Q: The target is a phytocyanin domain, a cupredoxin from Asteroideae: MTPFNFNMLMFMAMLVAPMALATQHVVGDNDGWSNPRYPEFYAEWASLHTFNVGDTLFFNFTKEAHDVAEVPQEAYDQCHTEGAKVIIKSAGAVKLTSCGAHHYISTRKGDCETHQKVALYVQPSSV

The starting binder is a nanobody, numbered sequentially: QVQLQESGGGLVQAGGSLKLSCTASGLTFSRYVMGWFRQIARKKREFVASISASGYMTNYLDSVKGRFIISRDDAKNTLYLQMNSLKPEDTAVYYCAARDLGDVYRGRPPRIYWGQGTQVTVSS

A model of the two together, with the target as the first chain:
Amino acid sequence: MTPFNFNMLMFMAMLVAPMALATQHVVGDNDGWSNPRYPEFYAEWASLHTFNVGDTLFFNFTKEAHDVAEVPQEAYDQCHTEGAKVIIKSAGAVKLTSCGAHHYISTRKGDCETHQKVALYVQPSSV
Amino acid sequence: QVQLQESGGGLVQAGGSLKLSCTASGLTFSRYVMGWFRQIARKKREFVASISASGYMTNYLDSVKGRFIISRDDAKNTLYLQMNSLKPEDTAVYYCAARDLGDVYRGRPPRIYWGQGTQVTVSS
Repeated sequence: MTPFNFNMLMFMAMLVAPMALATQHVVGDNDGWSNPRYPEFYAEWASLHTFNVGDTLFFNFTKEAHDVAEVPQEAYDQCHTEGAKVIIKSAGAVKLTSCGAHHYISTRKGDCETHQKVALYVQPSSV
Repeated sequence: QVQLQESGGGLVQAGGSLKLSCTASGLTFSRYVMGWFRQIARKKREFVASISASGYMTNYLDSVKGRFIISRDDAKNTLYLQMNSLKPEDTAVYYCAARDLGDVYRGRPPRIYWGQGTQVTVSS
């Protein structure tokens, strides 16, 4: 005879605990990740979003045309691509795992200089 | 000093319409992302709609899509919210908000300027 746990309230509370909402943000919406139509394009796109830890960014681009690297602010500002940490080389999602400022560029020649880059601030998750 | 002043709130029957305005001063309006938020009694302030500095991009709370239209007139330093097909659950204090696009471009923490709010009451 297998005893059943009488702590059903703890199990019920764990089973119905509210899940944190996670949002997938399609970078640039229908325009995707490309040389932007105007310099402020990705900043304006980002300005309409709230980014939380656990959200994802989807970068939609043709393989080999672009990439995505996360860089420090100085490299972002000056488009220094040397030694940049490329995180995806084909269309895909990037998960936001830490709060604070995040800076993404395309490292392909000319992309960052034409403002194919996006900065965003990730809100800390609820403690 | 940035100042935002809302107007156009009031009492309206369900199914009715209102147009909110927000006049801004102390800023270069064309450099600001503008938005509307609302606060339903004793709840957190809730996003309603936003419009980019250029006016080319908008975003809406899902429950107001197709009923509310955000717009801006940069010549008048004025933000608008056309609210159609109003429902009792739209009853709230509506706030104008402004955020510097330059801060967004640099990935800085949000700094939002707020208006004083205007009451919208939708009776059933």

A: Every structure and binding outcome here is a computed prediction, not a measurement.

Q: Up, down or flat: how does the binder candidate V33A/S54I/L101W/Y105R affect binding? Originally, V33 touches target S47, S54 hydrogen-bonds to target E44, L101 meets target E40, A43 and E44, and Y105 contacts target A43, Y76 and H115.

A: Up, as predicted, making it the incumbent. The pose shifts. Binder W101 lies against target A46, S47, F51 and L120, while R105 forms a salt bridge with target D77. Binder I54 keeps a backbone bond to target E44, and A33 makes little contact. The larger ring and charge pair plausibly help, though no mutation is isolated.

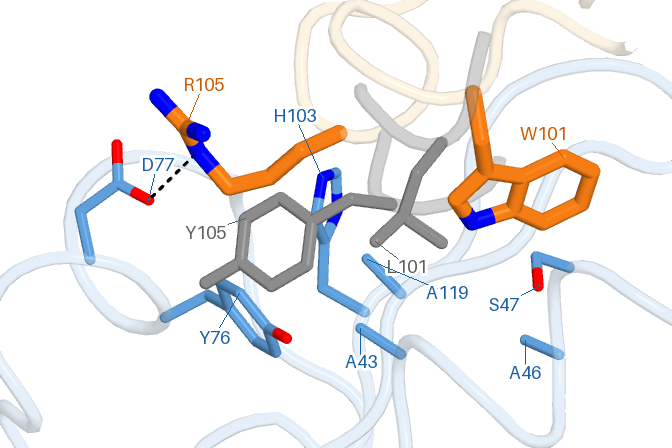
L101W/Y105R near target A46, S47 and D77, with the old binder overlaid on the new pose, old side chains gray, new ones orange and target residues blue. The close-ups each come from a single predicted structure, whose polar contacts are dashed; the text goes by what most predictions agree on, which may be fewer bonds.

Q: Does I51D/S52D make a better or worse binder? In CDR2, I51 grazes target L48, and S52 hydrogen-bonds to target E44.

A: A far worse one in the prediction, with no reliable pose to inspect. Acidic E44 may repel the aspartates, or losing isoleucine may unsettle the fold.

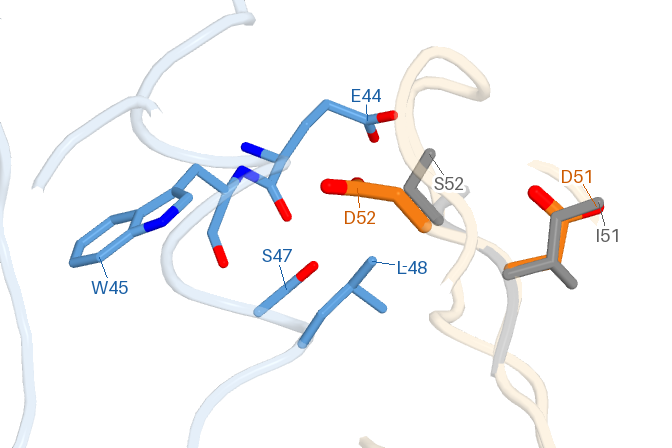
I51D/S52D overlaid on the earlier pose, near target E44 and L48.

Q: What is the verdict on N59K? This CDR2 asparagine rests against target L48.

A: Favourable; predicted binding rises, and the mutation stays. Lysine also rests on L48, while a bond from binder D62 to target N7 disappears. These contacts don't explain the gain.

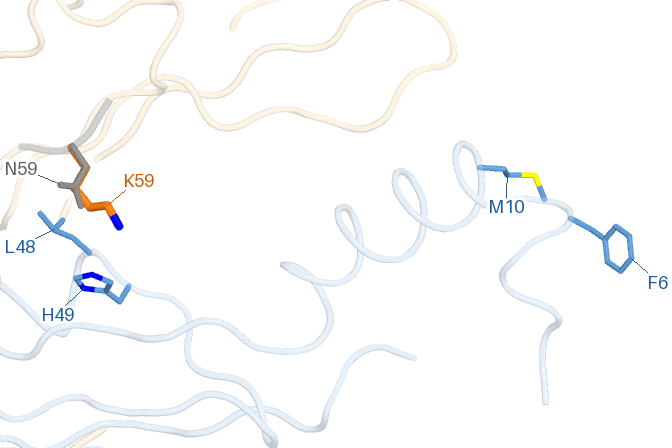
N59K beside target L48 and H49.

Q: Could A53S boost affinity? This CDR2 alanine makes a backbone hydrogen bond to target E44.

A: No, it is expected to reduce binding. Serine keeps that bond and adds another to E44. Perhaps the new bond fails to repay the cost of stripping water from the hydroxyl.

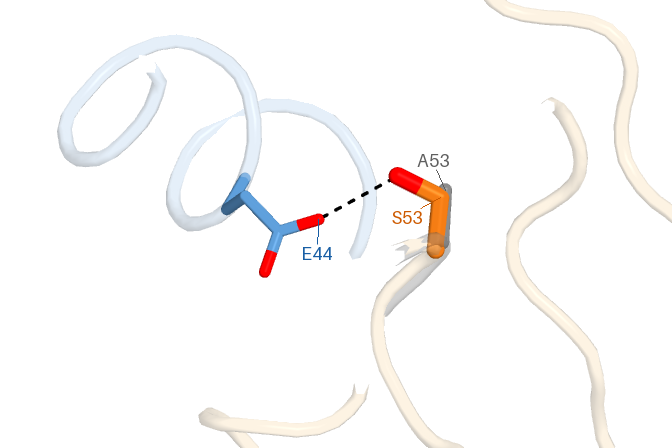
A53S beside target E44.

Q: Does binding go up, down or stay flat with I51A, where isoleucine only brushes target L48?

A: Down, in the model. Alanine brushes L48 too, but binder Y56 leaves target Y38, and binder G55 gains backbone bonds to target Y38 and E44. Isoleucine's bulk probably supports the shape of CDR2.

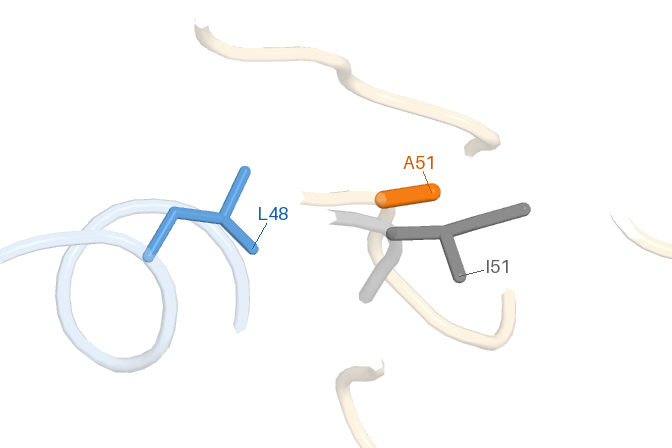
I51A beside target L48.

Q: Is R99Q/P109E better or worse? In CDR3, R99 hydrogen-bonds to target T50 and the backbone of target S47 and H49; P109 sits against target Y121.

A: Predicted to be worse. Glutamine keeps only the S47 bond, although glutamate still meets Y121. The pose shifts, and binder W101 loses target A46, S47 and F51. Arginine's reach may hold the loop in place, but so may proline's rigidity.

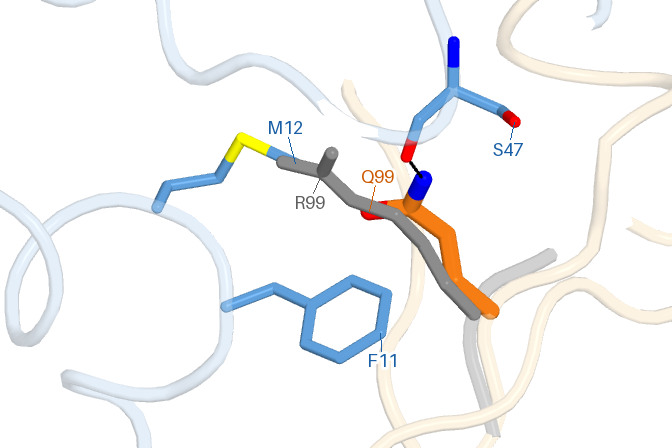
R99Q near target F11, M12 and S47, with the old binder overlaid on the new pose.

Q: How would you judge Y56K/I112D? Y56 in CDR2 leans on target Y38, while I112 in CDR3 has no lasting target contact.

A: Favourably; computed binding improves, giving a new incumbent. Binder K56 still meets Y38, and D112 stays off the target. Lysine might suit the acidic surroundings of target E40 and E44, but the contacts don't reveal which mutation helps.

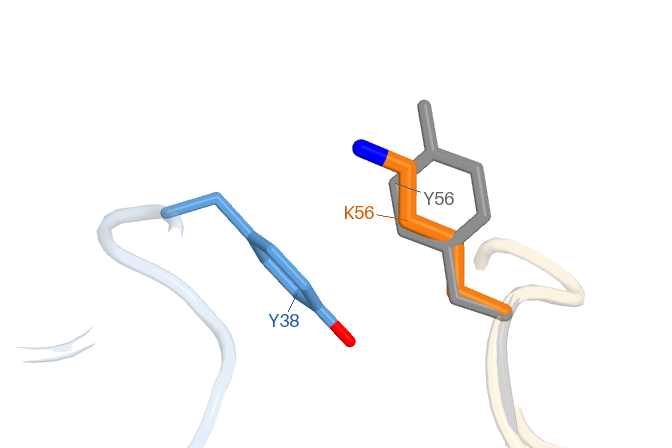
Y56K beside target Y38.

Q: Might G107D/P109F strengthen binding? In CDR3, G107 skims target A101 and Y121, and P109 rests on that tyrosine.

A: No, predicted binding falls sharply. Aspartate makes only glancing contact. Phenylalanine reaches target Y121 and P124, but binder R105 loses target Y76 and its backbone bond to target H103. Glycine and proline have unusual backbone preferences, so replacing both may distort the loop.

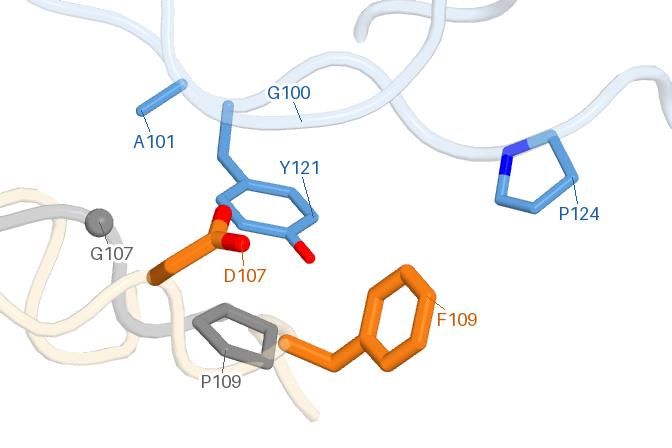
G107D/P109F near target A101, Y121 and P124.

Q: Which way does S50Y/I51R move binding? Both original residues lightly touch target L48.

A: Down, by prediction. Tyrosine settles against L48, while arginine finds no steady target partner. Losing isoleucine's presumed structural support may outweigh the added contact.

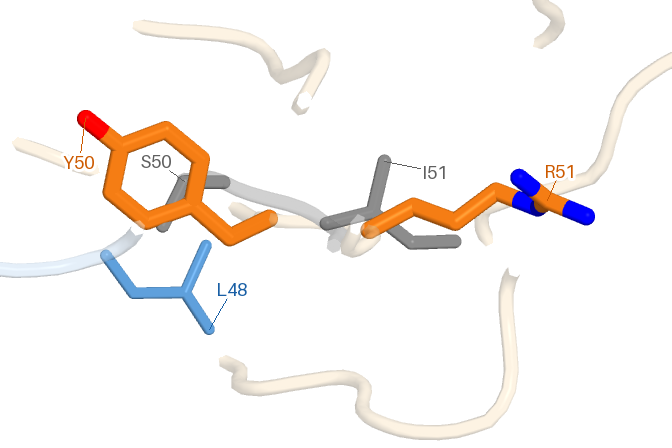
S50Y/I51R beside target L48.

Q: Better or worse with S52H/I54V/K56F/R108Y? Binder S52 and I54 bond to target E44, I54 and K56 touch target Y38, and R108 grazes target Y121.

A: Worse, as modelled. The pose shifts, with histidine bonding to Y38 instead of E44. Valine makes backbone bonds to both, phenylalanine loses steady contact, and the new tyrosine remains peripheral. Binder M57 also loses target E44 and W45. Histidine may be too large for serine's place, though other mutations could contribute.

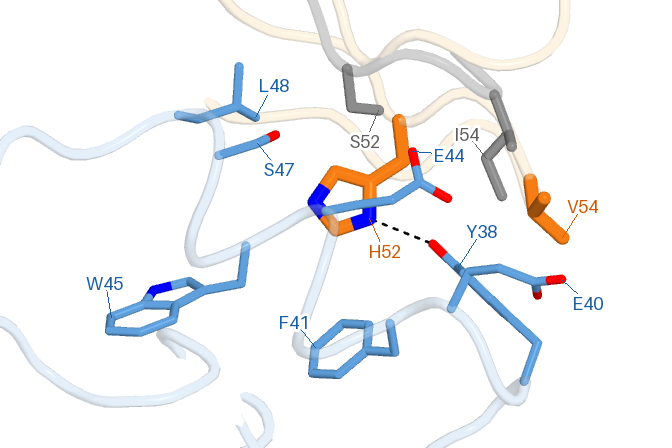
S52H/I54V near target Y38, F41 and E44.

Q: What is your verdict on I54S/M57F/W101L/R105Y? Binder M57 nestles among target F41, E44, W45 and L48. The rest restore starting residues where the incumbent meets target Y38, F51 and D77.

A: Strongly unfavourable; predicted binding drops steeply. Phenylalanine keeps methionine's partners, but the pose shifts. Serine loses Y38, leucine touches only target S47, and tyrosine cannot form the D77 salt bridge. This suggests the reverted positions matter collectively, without clearing M57F of blame.

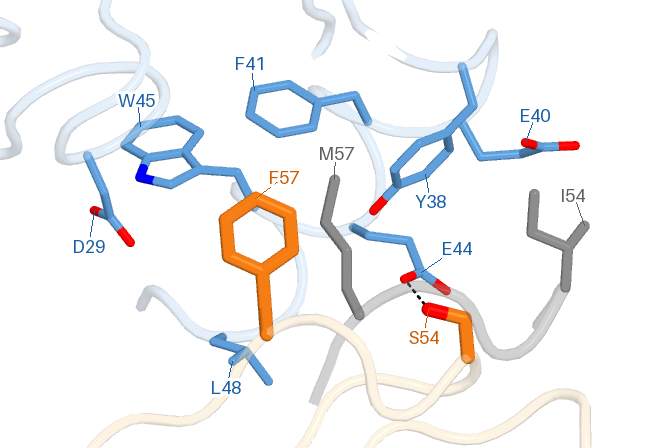
I54S/M57F near target Y38, F41, E44 and W45.

Q: Could I51L/R105G/R108I/P110V raise affinity? Binder R105 engages target Y76, D77 and H103, and P110 lies on target Y121. Binder I51 and R108 skim target L48 and Y121, respectively.

A: No, much weaker binding is expected. Glycine keeps only the backbone bond to H103, valine scarcely reaches Y121, and the other replacements stay marginal. Losing both the salt bridge and proline's contact probably loosens CDR3.

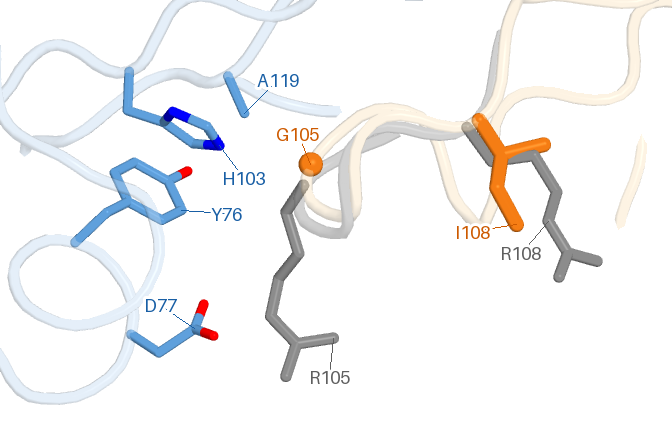
R105G/R108I with target Y76, D77 and H103.

Q: Up, down or flat for I51W/K56V/R99T/G107V? Binder R99 bonds to target H49 and T50, K56 meets target Y38, and binder I51 and G107 hardly touch the target.

A: Far down, in the prediction. No dependable pose emerges, so contacts cannot explain it. Tryptophan may crowd the fold, and threonine may be too short to replace arginine.

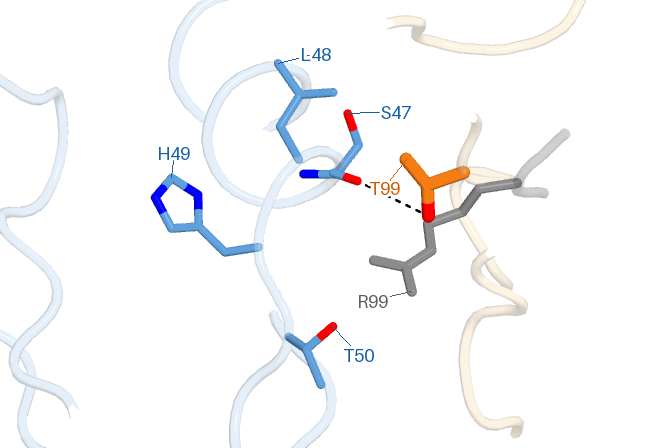
R99T near target S47, H49 and T50.

Q: Does S50D/G55R/K56N/R105K improve or worsen the binder? S50 and G55 brush target L48 and E44, respectively; K56 touches target Y38, and R105 pairs with target D77.

A: It worsens predicted binding. Aspartate meets L48, arginine forms a salt bridge with target E40, and lysine retains the D77 bridge. However, binder positions 54 and 56 lose target Y38, W101 loses target L120, and position 105 loses target Y76. Extra charge pairing may not compensate for lost packing.

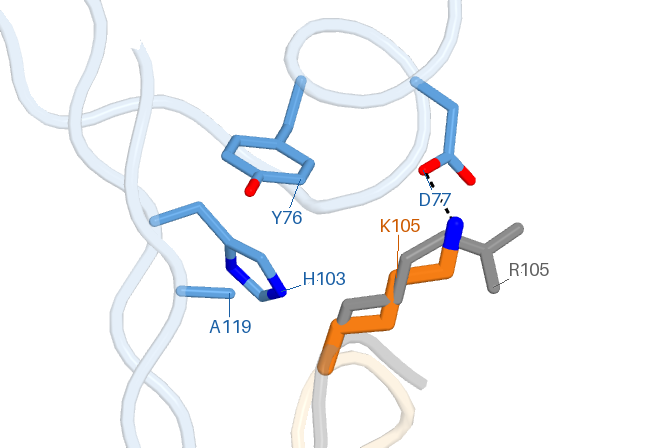
R105K near target Y76, D77 and H103.

Q: What verdict does M57Y/K59N get? Binder M57 contacts target F41, E44, W45 and L48, and K59 also meets L48.

A: Unfavourable; computed binding declines. Tyrosine keeps methionine's partners and adds a hydrogen bond to target D29, but asparagine barely reaches L48. Undoing the helpful N59K could explain the decline, leaving tyrosine's own effect uncertain.

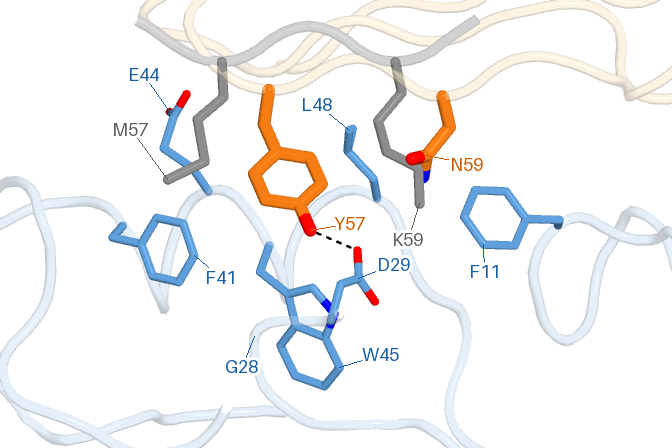
M57Y/K59N near target D29, F41, W45 and L48.

Q: Which design comes out best overall?

A: The incumbent carrying V33A/S54I/Y56K/N59K/L101W/Y105R/I112D, with a confidently modelled interface and far better predicted binding than the start: QVQLQESGGGLVQAGGSLKLSCTASGLTFSRYAMGWFRQIARKKREFVASISAIGKMTKYLDSVKGRFIISRDDAKNTLYLQMNSLKPEDTAVYYCAARDWGDVRRGRPPRDYWGQGTQVTVSS

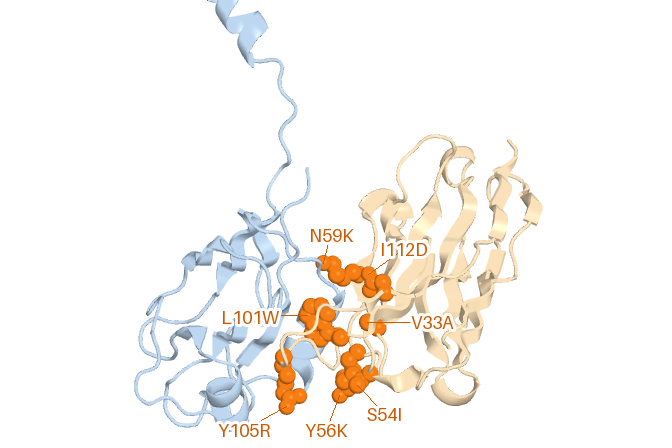
The final complex, with the target pale blue, the binder pale orange and side chains that differ from the start as orange spheres.

Q: What does this target want from a binder?

A: In CDR2, the predictions favor small S52 and A53 bonding to target E44, hydrophobic I54 beside target Y38, and flexible M57 against target F41, W45 and L48. Lysine is preferred at binder position 59 and fits at 56.

In CDR3, they favor long, charged R99 bonding to target H49 and T50, aromatic W101 reaching target F51 and L120, R105 engaging target Y76 and D77, and rigid P109 and P110 against target Y121. Most of these preferences are inferred from combined mutations.

They disfavor replacing binder I51 despite its minimal contact, and adding a hydroxyl at 53. Candidates with acidic or bulky residues at 52, shorter ones at 99 or 105, or replacements for binder G107 and the prolines also fare worse. An added hydrogen bond or salt bridge does not by itself ensure better predicted binding.